Designing a minibinder against a beta-hydroxyacyl-ACP dehydratase

How does a small protein hold on to a surface where exposed strand backbone, oily side chains and charges lie close together? Polar groups give up water on burial and need new partners, while nonpolar groups need a close fit. That is the problem posed by this site on a beta-hydroxyacyl-ACP dehydratase from Lentisphaerota. All structures and binding effects here are predicted by computation, not measured.

The target: MAGSLVLDSDFPGFRGHFPGNPILPGACLIEAAVQLISCGTGKALLLAEVERVKFFSPVKPGEEVKLDFNIEYLPDAISAKGTMMSGDRKICTMKLKMTAGCCAG

The starting binder, 82 residues long: MEEEMSFSVKELIEIARRLRKEYPNDPEKMAEKFVEERGAMPAHVFALLKEDRVREALGFDKETARKFIEKIFEEYNERLRQ

Here is the predicted structure of the unmutated complex.
């Protein structure tokens, strides 16, 4: 499962983080992954666990971030493991566990 | 060295509920202590959860939950600025 995003300097996540050196917060990268996987699976997913996350380099406004995740369907959850890259630069790796929050049942 | 982190949303909710008991009716102090206890990045992830999960964990009305979330953002930005 793959996707990309580009956030300009007007994106609220850069506000106050940091004057003169805007950097996308790590929590925003986790949310972006949840949104990608929700779109790709057609499910409204809720983050249940960050099993592992490691940040290697920051994301600045205007940089294209490419997301690449492998999805595993579990009986009551979805597990996703992947990497985010900007060009040749590794941004982060993460493994997330998510549940279907808006599915009746 | 680079930090590797692991946490569950259930853990974050449990911490938030405990702090709510310690600081009833003070969402800004509660947020301040949440960031102090758990750290800036996990607290920020909690604040980005869907609003209903935050309200459920805190037992706040919509406006009070918003104040809590906004204070977490302020604490996150201020701590990382320094």
């Amino acid at each position: 499962m793959a996707g990309s995003l580009v956030l300009d300097s007007d994106f609220p996540g850069f506000r106050g983080h940091f004057p003169g050196n805007p950097i996308l917060p790590g929590a925003c990268l986790i949310e972006a992954a949840v949104q990608l996987i929700s779109c790709g699976t057609g499910k409204a997913l809720l983050l249940a666990e960050v099993e592992r996350v490691k940040f290697f380099s920051p994301v600045k406004p205007g940089e294209e971030v490419k997301l690449d995740f492998n999805i595993e369907y579990l009986p009551d959850a979805i597990s996703a493991k992947g990497t985010m890259m900007s060009g040749d630069r590794k941004i982060c790796t993460m493994k997330l566990k998510m549940t279907a929050g808006c599915c009746a049942g | 060295m680079e930090e590797e982190m692991s946490f569950s949303v259930k853990e974050l909710i449990e911490i938030a509920r405990r702090l709510r008991k310690e600081y009833p009716n003070d969402p800004e102090k509660m947020a301040e202590k949440f960031v102090e206890e758990r750290g800036a990045m996990p607290a920020h992830v909690f604040a980005l959860l869907k609003e209903d999960r935050v309200r459920e964990a805190l037992g706040f009305d919509k406006e009070t939950a918003r104040k809590f979330i906004e204070k977490i953002f302020e604490e996150y930005n201020e701590r990382l600025r320094q």

In the starting model, the binder's short first strand and the residues after it run along target residues 47 to 56. Its third helix lies near target Ala27, and its fourth reaches target His17 and Phe18. Every substitution is in the binder, and each variant is built on the running best and compared with it.

Arg53, in a binder loop, touches target Leu46 and hydrogen-bonds to the backbone of target Leu47, while Arg81 rests on target Phe18. How would you rate aspartate in place of Arg53 and lysine in place of Arg81: positive, negative or null for affinity? Null, the prediction says, and the starting design stays. Neither new residue keeps a steady contact, which suggests that these arginines contribute little here.

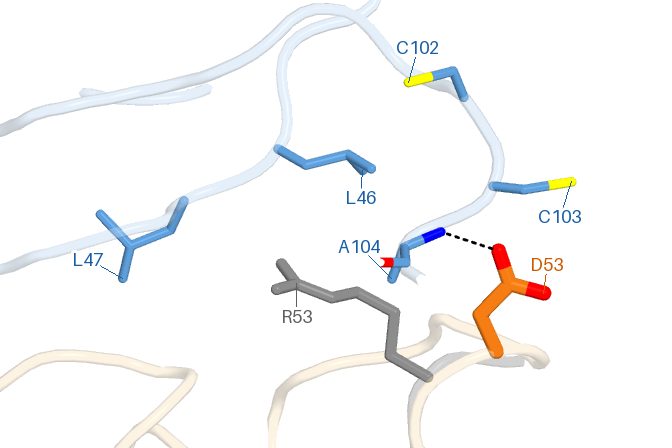
Aspartate in place of Arg53 near target Leu46 and Leu47, with the old side chain gray, the new one orange and target residues blue. Only one of the repeated predictions is pictured each time, with dashes for its possible hydrogen bonds; only those that persist from model to model count as bonds in the text.

Met5, in the binder's strand, pairs its backbone with target Val53 and touches target Phe55; Val45, in the third helix, touches target Ala27. Do tyrosine in place of Met5 and histidine in place of Val45 weaken or strengthen binding? They strengthen predicted binding greatly, and this becomes the running best. Tyr5 keeps the pairing and lies against target Ile30, Val53 and Phe55. His45 touches target Ala27 and Ile30 and hydrogen-bonds to target Glu31. Binder Glu3 gains backbone pairing with target Phe55, though binder Glu4 loses a salt bridge and Ser6 its hydrogen bonds. A broad ring on a nonpolar patch and a polar ring beside a carboxylate could both help.

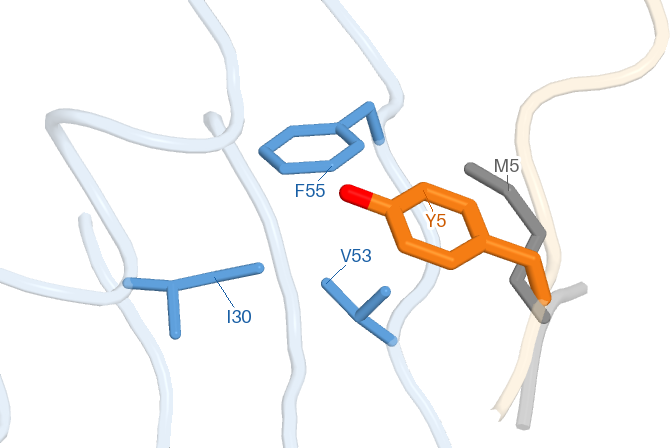
Tyrosine in place of Met5, with target Ile30, Val53 and Phe55.

Just past the binder's strand, Phe7 covers target Leu47 and Val50 and pairs with the latter's backbone. Ser8 grazes target Ala48 and Glu49, and Arg81 grazes target Phe18. Is it a gain or a loss to put histidine in place of Phe7, threonine in place of Ser8 and glutamate in place of Arg81? Seemingly a large loss, with no reliable binding arrangement predicted. A smaller, polar ring may suit those oily side chains poorly.

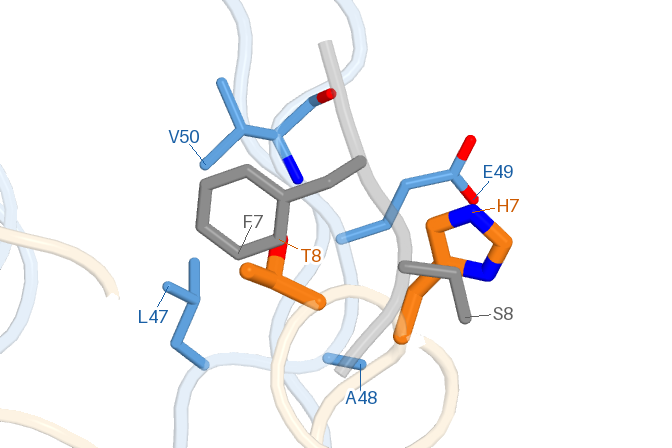
Histidine in place of Phe7 and threonine in place of Ser8, laid onto the earlier pose, with target Leu47 to Val50.

Tyr5 sits on its nonpolar patch, Met41 in the third helix touches target Phe55, and Tyr76 in the fourth hydrogen-bonds to target His17. Are phenylalanine in place of Tyr5 and isoleucine in place of both Met41 and Tyr76 affinity-enhancing, affinity-reducing or affinity-neutral? Strongly affinity-reducing in the model, which finds no dependable placement. Losing the tyrosine hydroxyls could matter, as could putting branched isoleucine into helices.

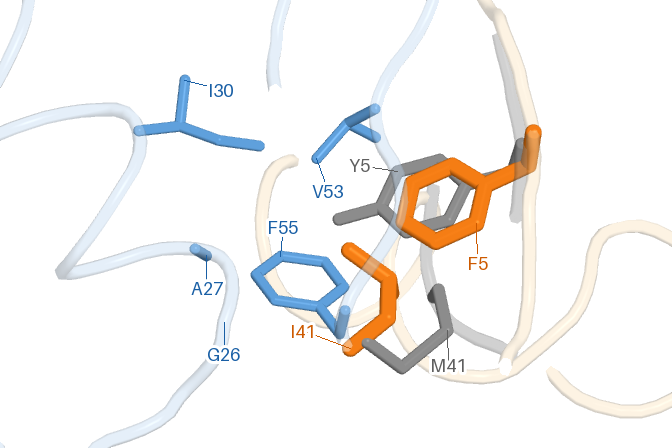
Phenylalanine in place of Tyr5 and isoleucine in place of Met41, with target Ile30, Val53 and Phe55.

In the binder's strand, Glu3 pairs with target Phe55 and Glu4 touches target Lys54. Leu48 brushes target Pro25 and Ala27, and Tyr76 holds target His17. How do you rate serine in place of Glu3, leucine in place of Glu4, valine in place of Leu48 and methionine in place of Tyr76? Very negative, by prediction. Ser3 keeps the pairing and Val48 meets target Ala27, but Met76 trades target His17 for Phe18, and binder Tyr5 leaves target Ile30. Leu4 lies against target Arg52 and Lys54, where an acid probably fits better.

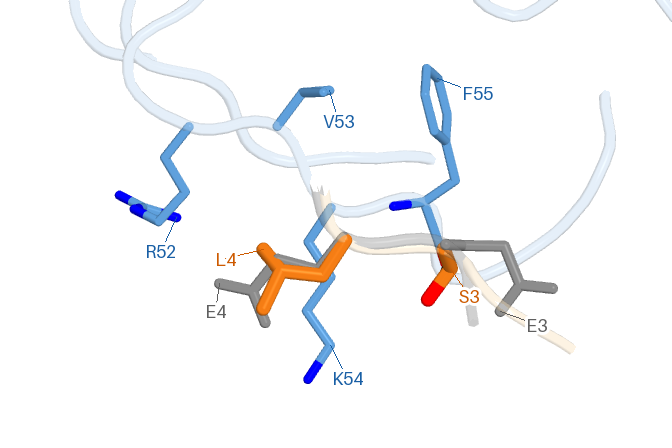
Leucine in place of Glu4 and serine in place of Glu3, with target Arg52 to Phe55.

Glu3 pairs with target Phe55, Lys10 in the first helix skims target Ala48, and the loop residue Leu58 has no steady contact. Do phenylalanine in place of Glu3, glutamate in place of Lys10 and valine in place of Leu58 weaken or strengthen binding? They strengthen it in the prediction, giving a new running best. Phe3 keeps the pairing, Glu10 and Val58 make no lasting contact, and binder His45 now reaches target Leu47. Phenylalanine may favor the strand shape, but the contacts explain little.

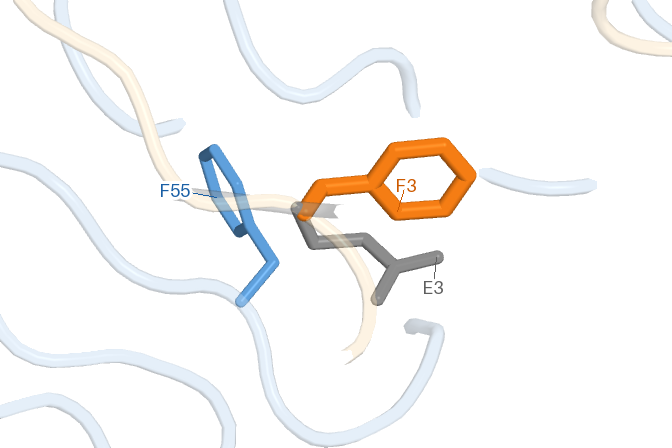
Phenylalanine in place of Glu3, with target Phe55.

Phe3 and Tyr5 pair with the target's strand, His44 touches target Pro25, and His45 bonds to target Glu31. Would you call isoleucine in place of Phe3, phenylalanine in place of Tyr5, leucine in place of His44 and isoleucine in place of His45 a gain or a loss? Seemingly a heavy loss, as no convincing complex is predicted. Isoleucine cannot supply the hydrogen bond of His45, which is one possible cause.

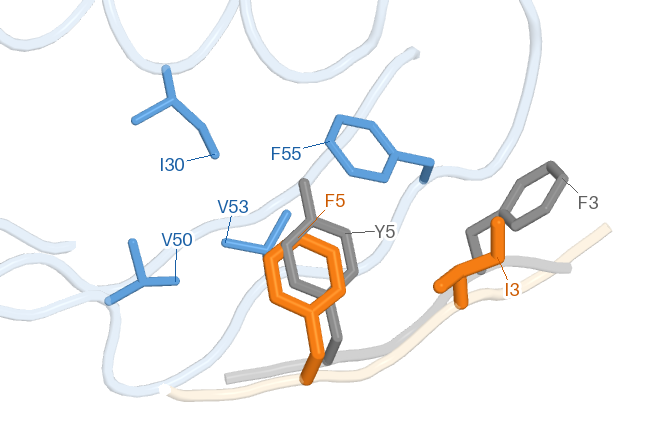
Phenylalanine in place of Tyr5 and isoleucine in place of Phe3, with target Ile30, Val50, Val53 and Phe55.

Among the binder's loop residues, Glu2 touches target Phe56, Ser8 grazes target Ala48 and Glu49, and Val54 and Asp61 have no steady contact. How would you categorise serine in place of Glu2, lysine in place of Ser8, tyrosine in place of Val54 and serine in place of Asp61? Affinity-enhancing, as computed, and all four carry forward in the running best. Lys8 lies against target Glu49, where opposite charges may help, although no salt bridge appears. Ser2 only skims the target, and Tyr54 and Ser61 make no steady contact.

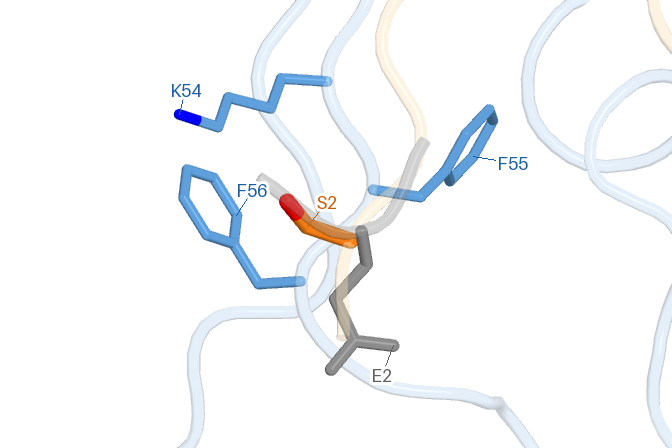
Serine in place of Glu2, with target Lys54, Phe55 and Phe56.

Met41 touches target Phe55, and Leu48 brushes target Ala27. Are leucine in place of Met41 and methionine in place of Leu48 positive, negative or null? Null, most likely, in the model, so the running best stands. Leu41 loses the contact, and Met48 only grazes target Ala27 and Cys28. Both positions seem to tolerate a similar nonpolar side chain.

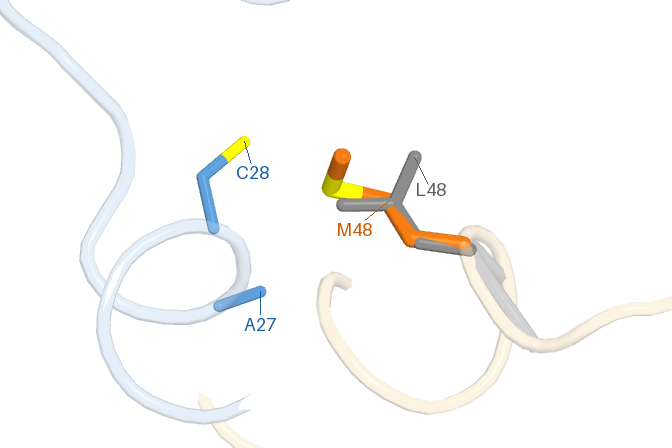
Methionine in place of Leu48, with target Ala27 and Cys28.

Phe7 and Val9 share target Leu47 and pair with target Val50 and Ala48 respectively, while Asn77 touches target Phe18. Do tyrosine in place of Phe7, tryptophan in place of Val9 and tyrosine in place of Asn77 weaken or strengthen binding? They weaken predicted binding sharply. The pairings survive and Tyr77 adds target His17, but binder positions 7, 9 and 45 all lose target Leu47, and Tyr5 loses target Ile30. The extra bulk may spoil a close fit.

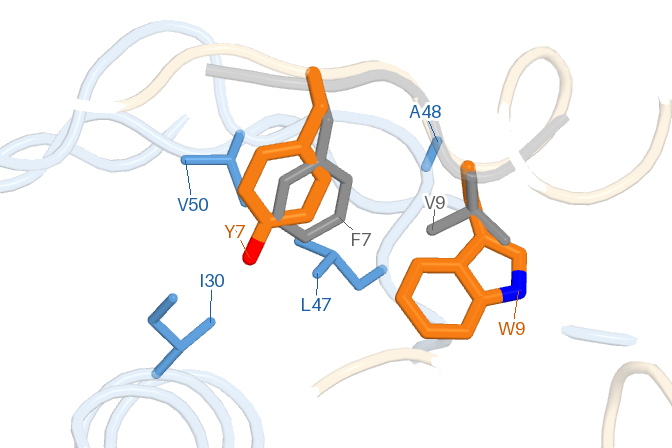
Tyrosine in place of Phe7 and tryptophan in place of Val9, with target Ile30, Leu47, Ala48 and Val50.

Ser2 skims the end of the target's strand, Phe3 pairs with target Phe55, Glu4 touches target Lys54, and Tyr76 holds target His17. What of tryptophan in place of Ser2, leucine in place of Phe3, aspartate in place of Glu4 and glutamine in place of Tyr76: gain or loss? A large predicted loss. Trp2 and Leu3 both pair with and touch target Phe55, and Asp4 forms a salt bridge with target Arg52. Yet Gln76 leaves target His17, His45 leaves target Glu31, and Tyr5 leaves target Ile30. Gains at the edge apparently cannot repay these losses.

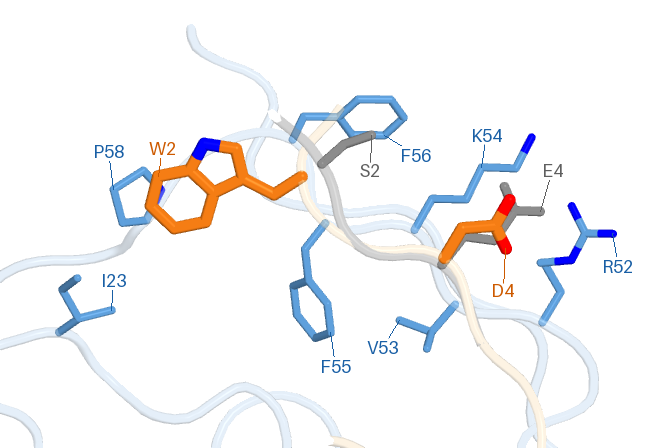
Tryptophan in place of Ser2 and aspartate in place of Glu4, with target Arg52, Lys54, Phe55 and Pro58.

Tyr5 reaches target Ile30, His45 bonds to target Glu31, Leu49 grazes that same glutamate, and Arg53 holds target Leu46 and Leu47. In which category belong phenylalanine in place of Tyr5, isoleucine in place of His45, alanine in place of Leu49 and histidine in place of Arg53? Strongly affinity-reducing, the model says. Phe5 exchanges target Ile30 for Val50, Ile45 loses target Glu31 and Leu47, Ala49 has no steady contact, and His53 just brushes target Leu46. Leaving the target's carboxylate without its histidine partner is a plausible cost.

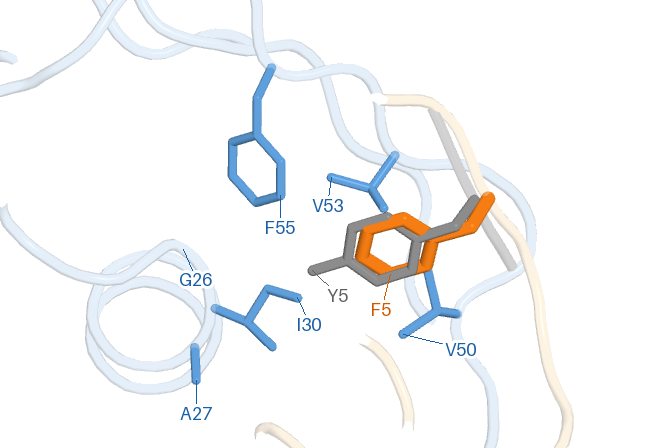
Phenylalanine in place of Tyr5, with target Ile30, Val50, Val53 and Phe55.

Lys8 lies against target Glu49, Val9 pairs with target Ala48, Met41 touches target Phe55, and Tyr76 holds target His17. How would you rate glutamate in place of Lys8, proline in place of Val9, glutamine in place of Met41 and serine in place of Tyr76? Very negative in the prediction, which yields no trustworthy pose. Proline lacks a backbone NH for pairing, and Glu8 would face a like charge; either could contribute.

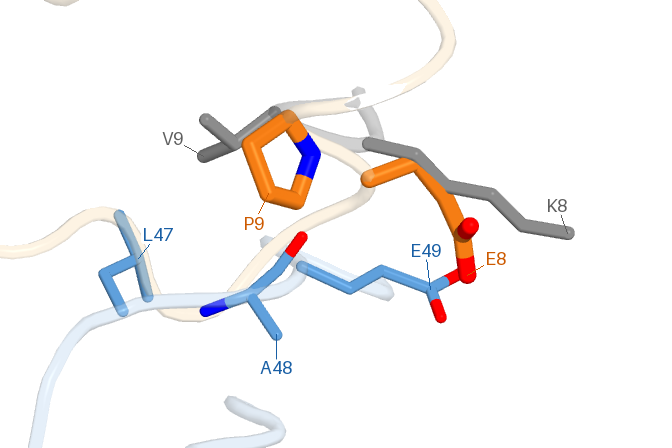
Proline in place of Val9 and glutamate in place of Lys8, laid onto the earlier pose, with target Leu47, Ala48 and Glu49.

Phe3 pairs with target Phe55, and Arg53 holds target Leu46 and Leu47. Does tyrosine in place of both Phe3 and Arg53 weaken or strengthen binding? It weakens predicted binding. Tyr3 keeps the pairing and adds contact with target Phe55, while Tyr53 shifts to target Ala104. Since the earlier aspartate variant loses the Arg53 contacts without evident cost, their loss is an incomplete explanation.

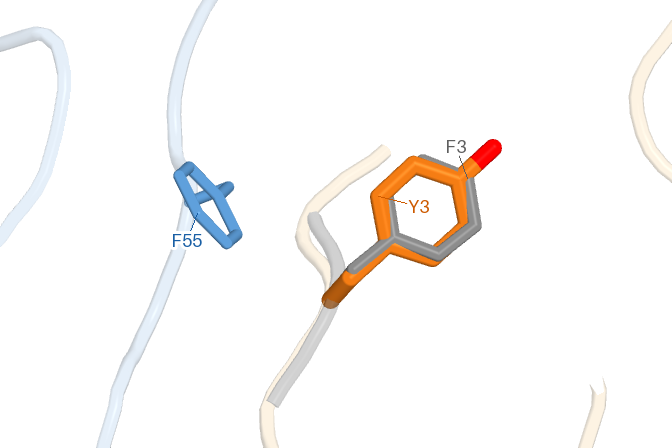
Tyrosine in place of Phe3, with target Phe55.

Ser2 has only glancing contacts, Lys8 meets target Glu49, and Leu80 rests on target Phe18. Do you expect a gain or a loss from glycine in place of Ser2, isoleucine in place of Lys8 and proline in place of Leu80? Seemingly a severe loss, with no credible docking predicted. Proline may distort the end of the fourth helix, and isoleucine offers the target's glutamate no countercharge.

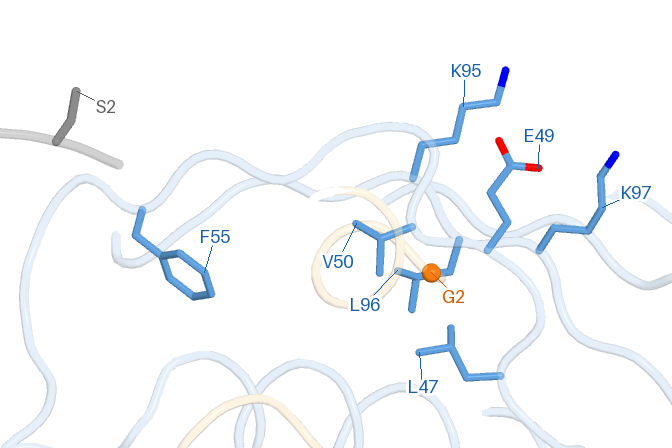
Glycine in place of Ser2, laid onto the earlier pose, with target residues including Phe55 and Lys95 to Lys97.

Tyr5 covers target Ile30, Val53 and Phe55, and Phe7 covers target Leu47 and Val50. How would you categorise glutamine in place of Tyr5 with aspartate in place of Phe7? Strongly affinity-reducing by computation, and the binder finds no assured position. Polar side chains probably make poor substitutes for rings on this oily surface.

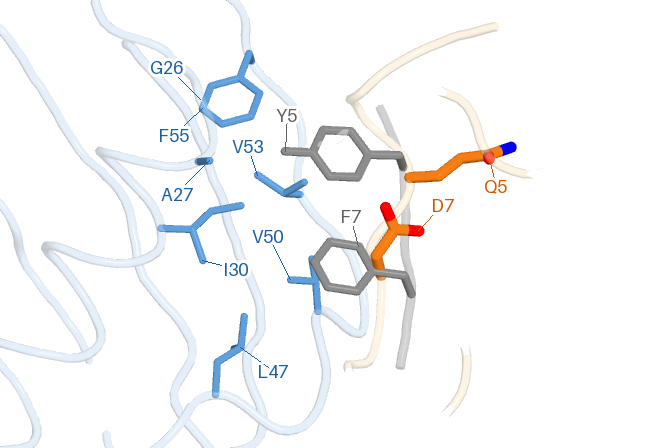
Glutamine in place of Tyr5 and aspartate in place of Phe7, laid onto the earlier pose, with target Ile30, Leu47, Val50, Val53 and Phe55.

Glu4 touches target Lys54, Tyr76 bonds to target His17, and Asn77 touches target Phe18. Are aspartate in place of Glu4, phenylalanine in place of Tyr76 and arginine in place of Asn77 positive, negative or null? Very negative, the model suggests. Phe76 still touches the histidine but cannot hydrogen-bond to it, and Asp4 merely grazes the target's strand. Arg77 meets target Gly16 and Phe18, while binder Arg81 loses the latter. The missing hydroxyl and the shorter acid are both suspects.

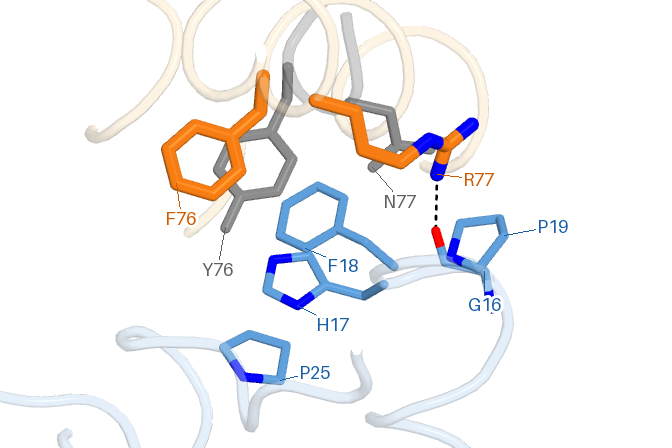
Phenylalanine in place of Tyr76 and arginine in place of Asn77, with target Gly16, His17 and Phe18.

Glu4 lies against target Lys54, and Arg81 against target Phe18. Do proline in place of Glu4 and glutamate in place of Arg81 weaken or strengthen binding? They weaken it greatly in the prediction. Pro4 still touches the lysine, but Glu81 has no steady contact, and binder Phe3 loses its pairing with target Phe55. Proline's constrained backbone probably disturbs the strand.

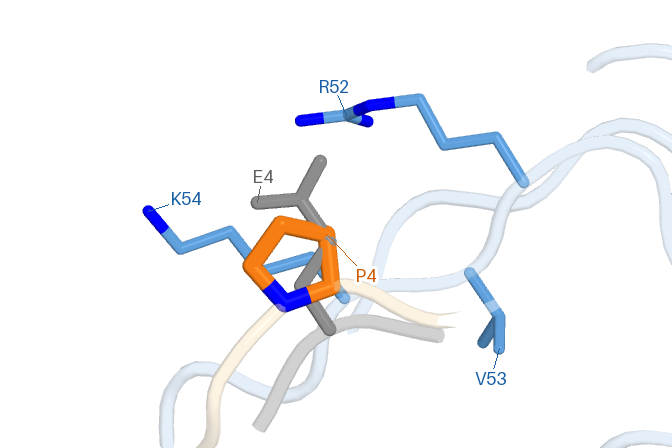
Proline in place of Glu4, with target Arg52, Val53 and Lys54.

Phe3 pairs with target Phe55, Tyr5 covers the nonpolar patch, and Leu80 touches target Phe18. Are glutamine in place of Phe3, arginine in place of Tyr5 and isoleucine in place of Leu80 a gain or a loss? Seemingly a large loss, with no reliable complex predicted. Burying arginine's charge among nonpolar side chains is a likely cost.

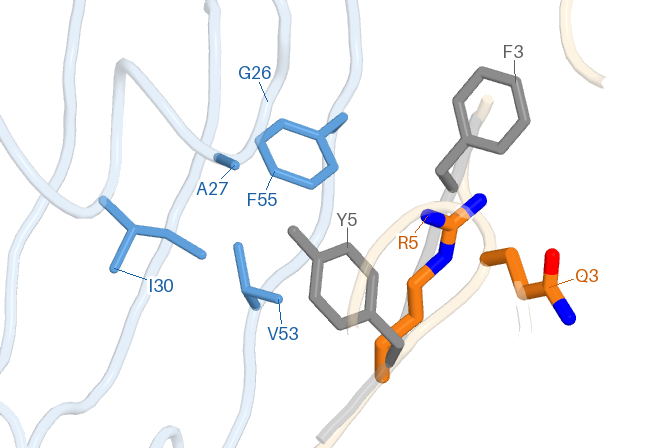
Arginine in place of Tyr5 and glutamine in place of Phe3, with target Ile30, Val53 and Phe55.

The best design overall is the variant that introduces Lys8. It carries Ser2, Phe3, Tyr5, Lys8, Glu10, His45, Tyr54, Val58 and Ser61, and is predicted to bind far better than the start, with a confidently modelled interface.

Its sequence: MSFEYSFKVEELIEIARRLRKEYPNDPEKMAEKFVEERGAMPAHHFALLKEDRYREAVGFSKETARKFIEKIFEEYNERLRQ

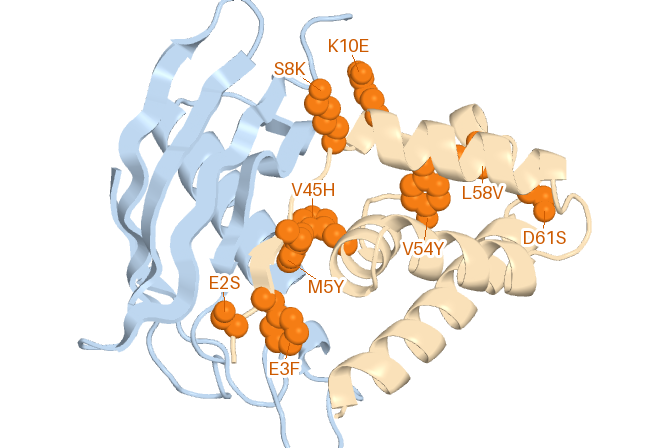
The final complex, with the target pale blue, the binder pale orange and side chains that differ from the start as orange spheres.

So what does this target want? Substitutions always come in groups here, so the role of each is an inference. The predictions favor backbone pairing from binder positions 3, 5, 7 and 9 to target Phe55, Val53, Val50 and Ala48. They favor tyrosine at 5 over target Ile30, Val53 and Phe55, with phenylalanine at 7 and a compact valine at 9 against target Leu47. They also favor polar rings that both fit and hydrogen-bond: histidine at 45 for target Glu31, and tyrosine at 76 for target His17. Glutamate at 4 and lysine at 8 face opposite charges on the target, and leucine at 80 rests on target Phe18, while positions 41 and 48 appear to allow some nonpolar exchange.

The predictions disfavor proline at 4, 9 or 80, charged or small polar side chains at 5 and 7, extra bulk at 7 and 9, and new peripheral contacts that come at the expense of the central ones.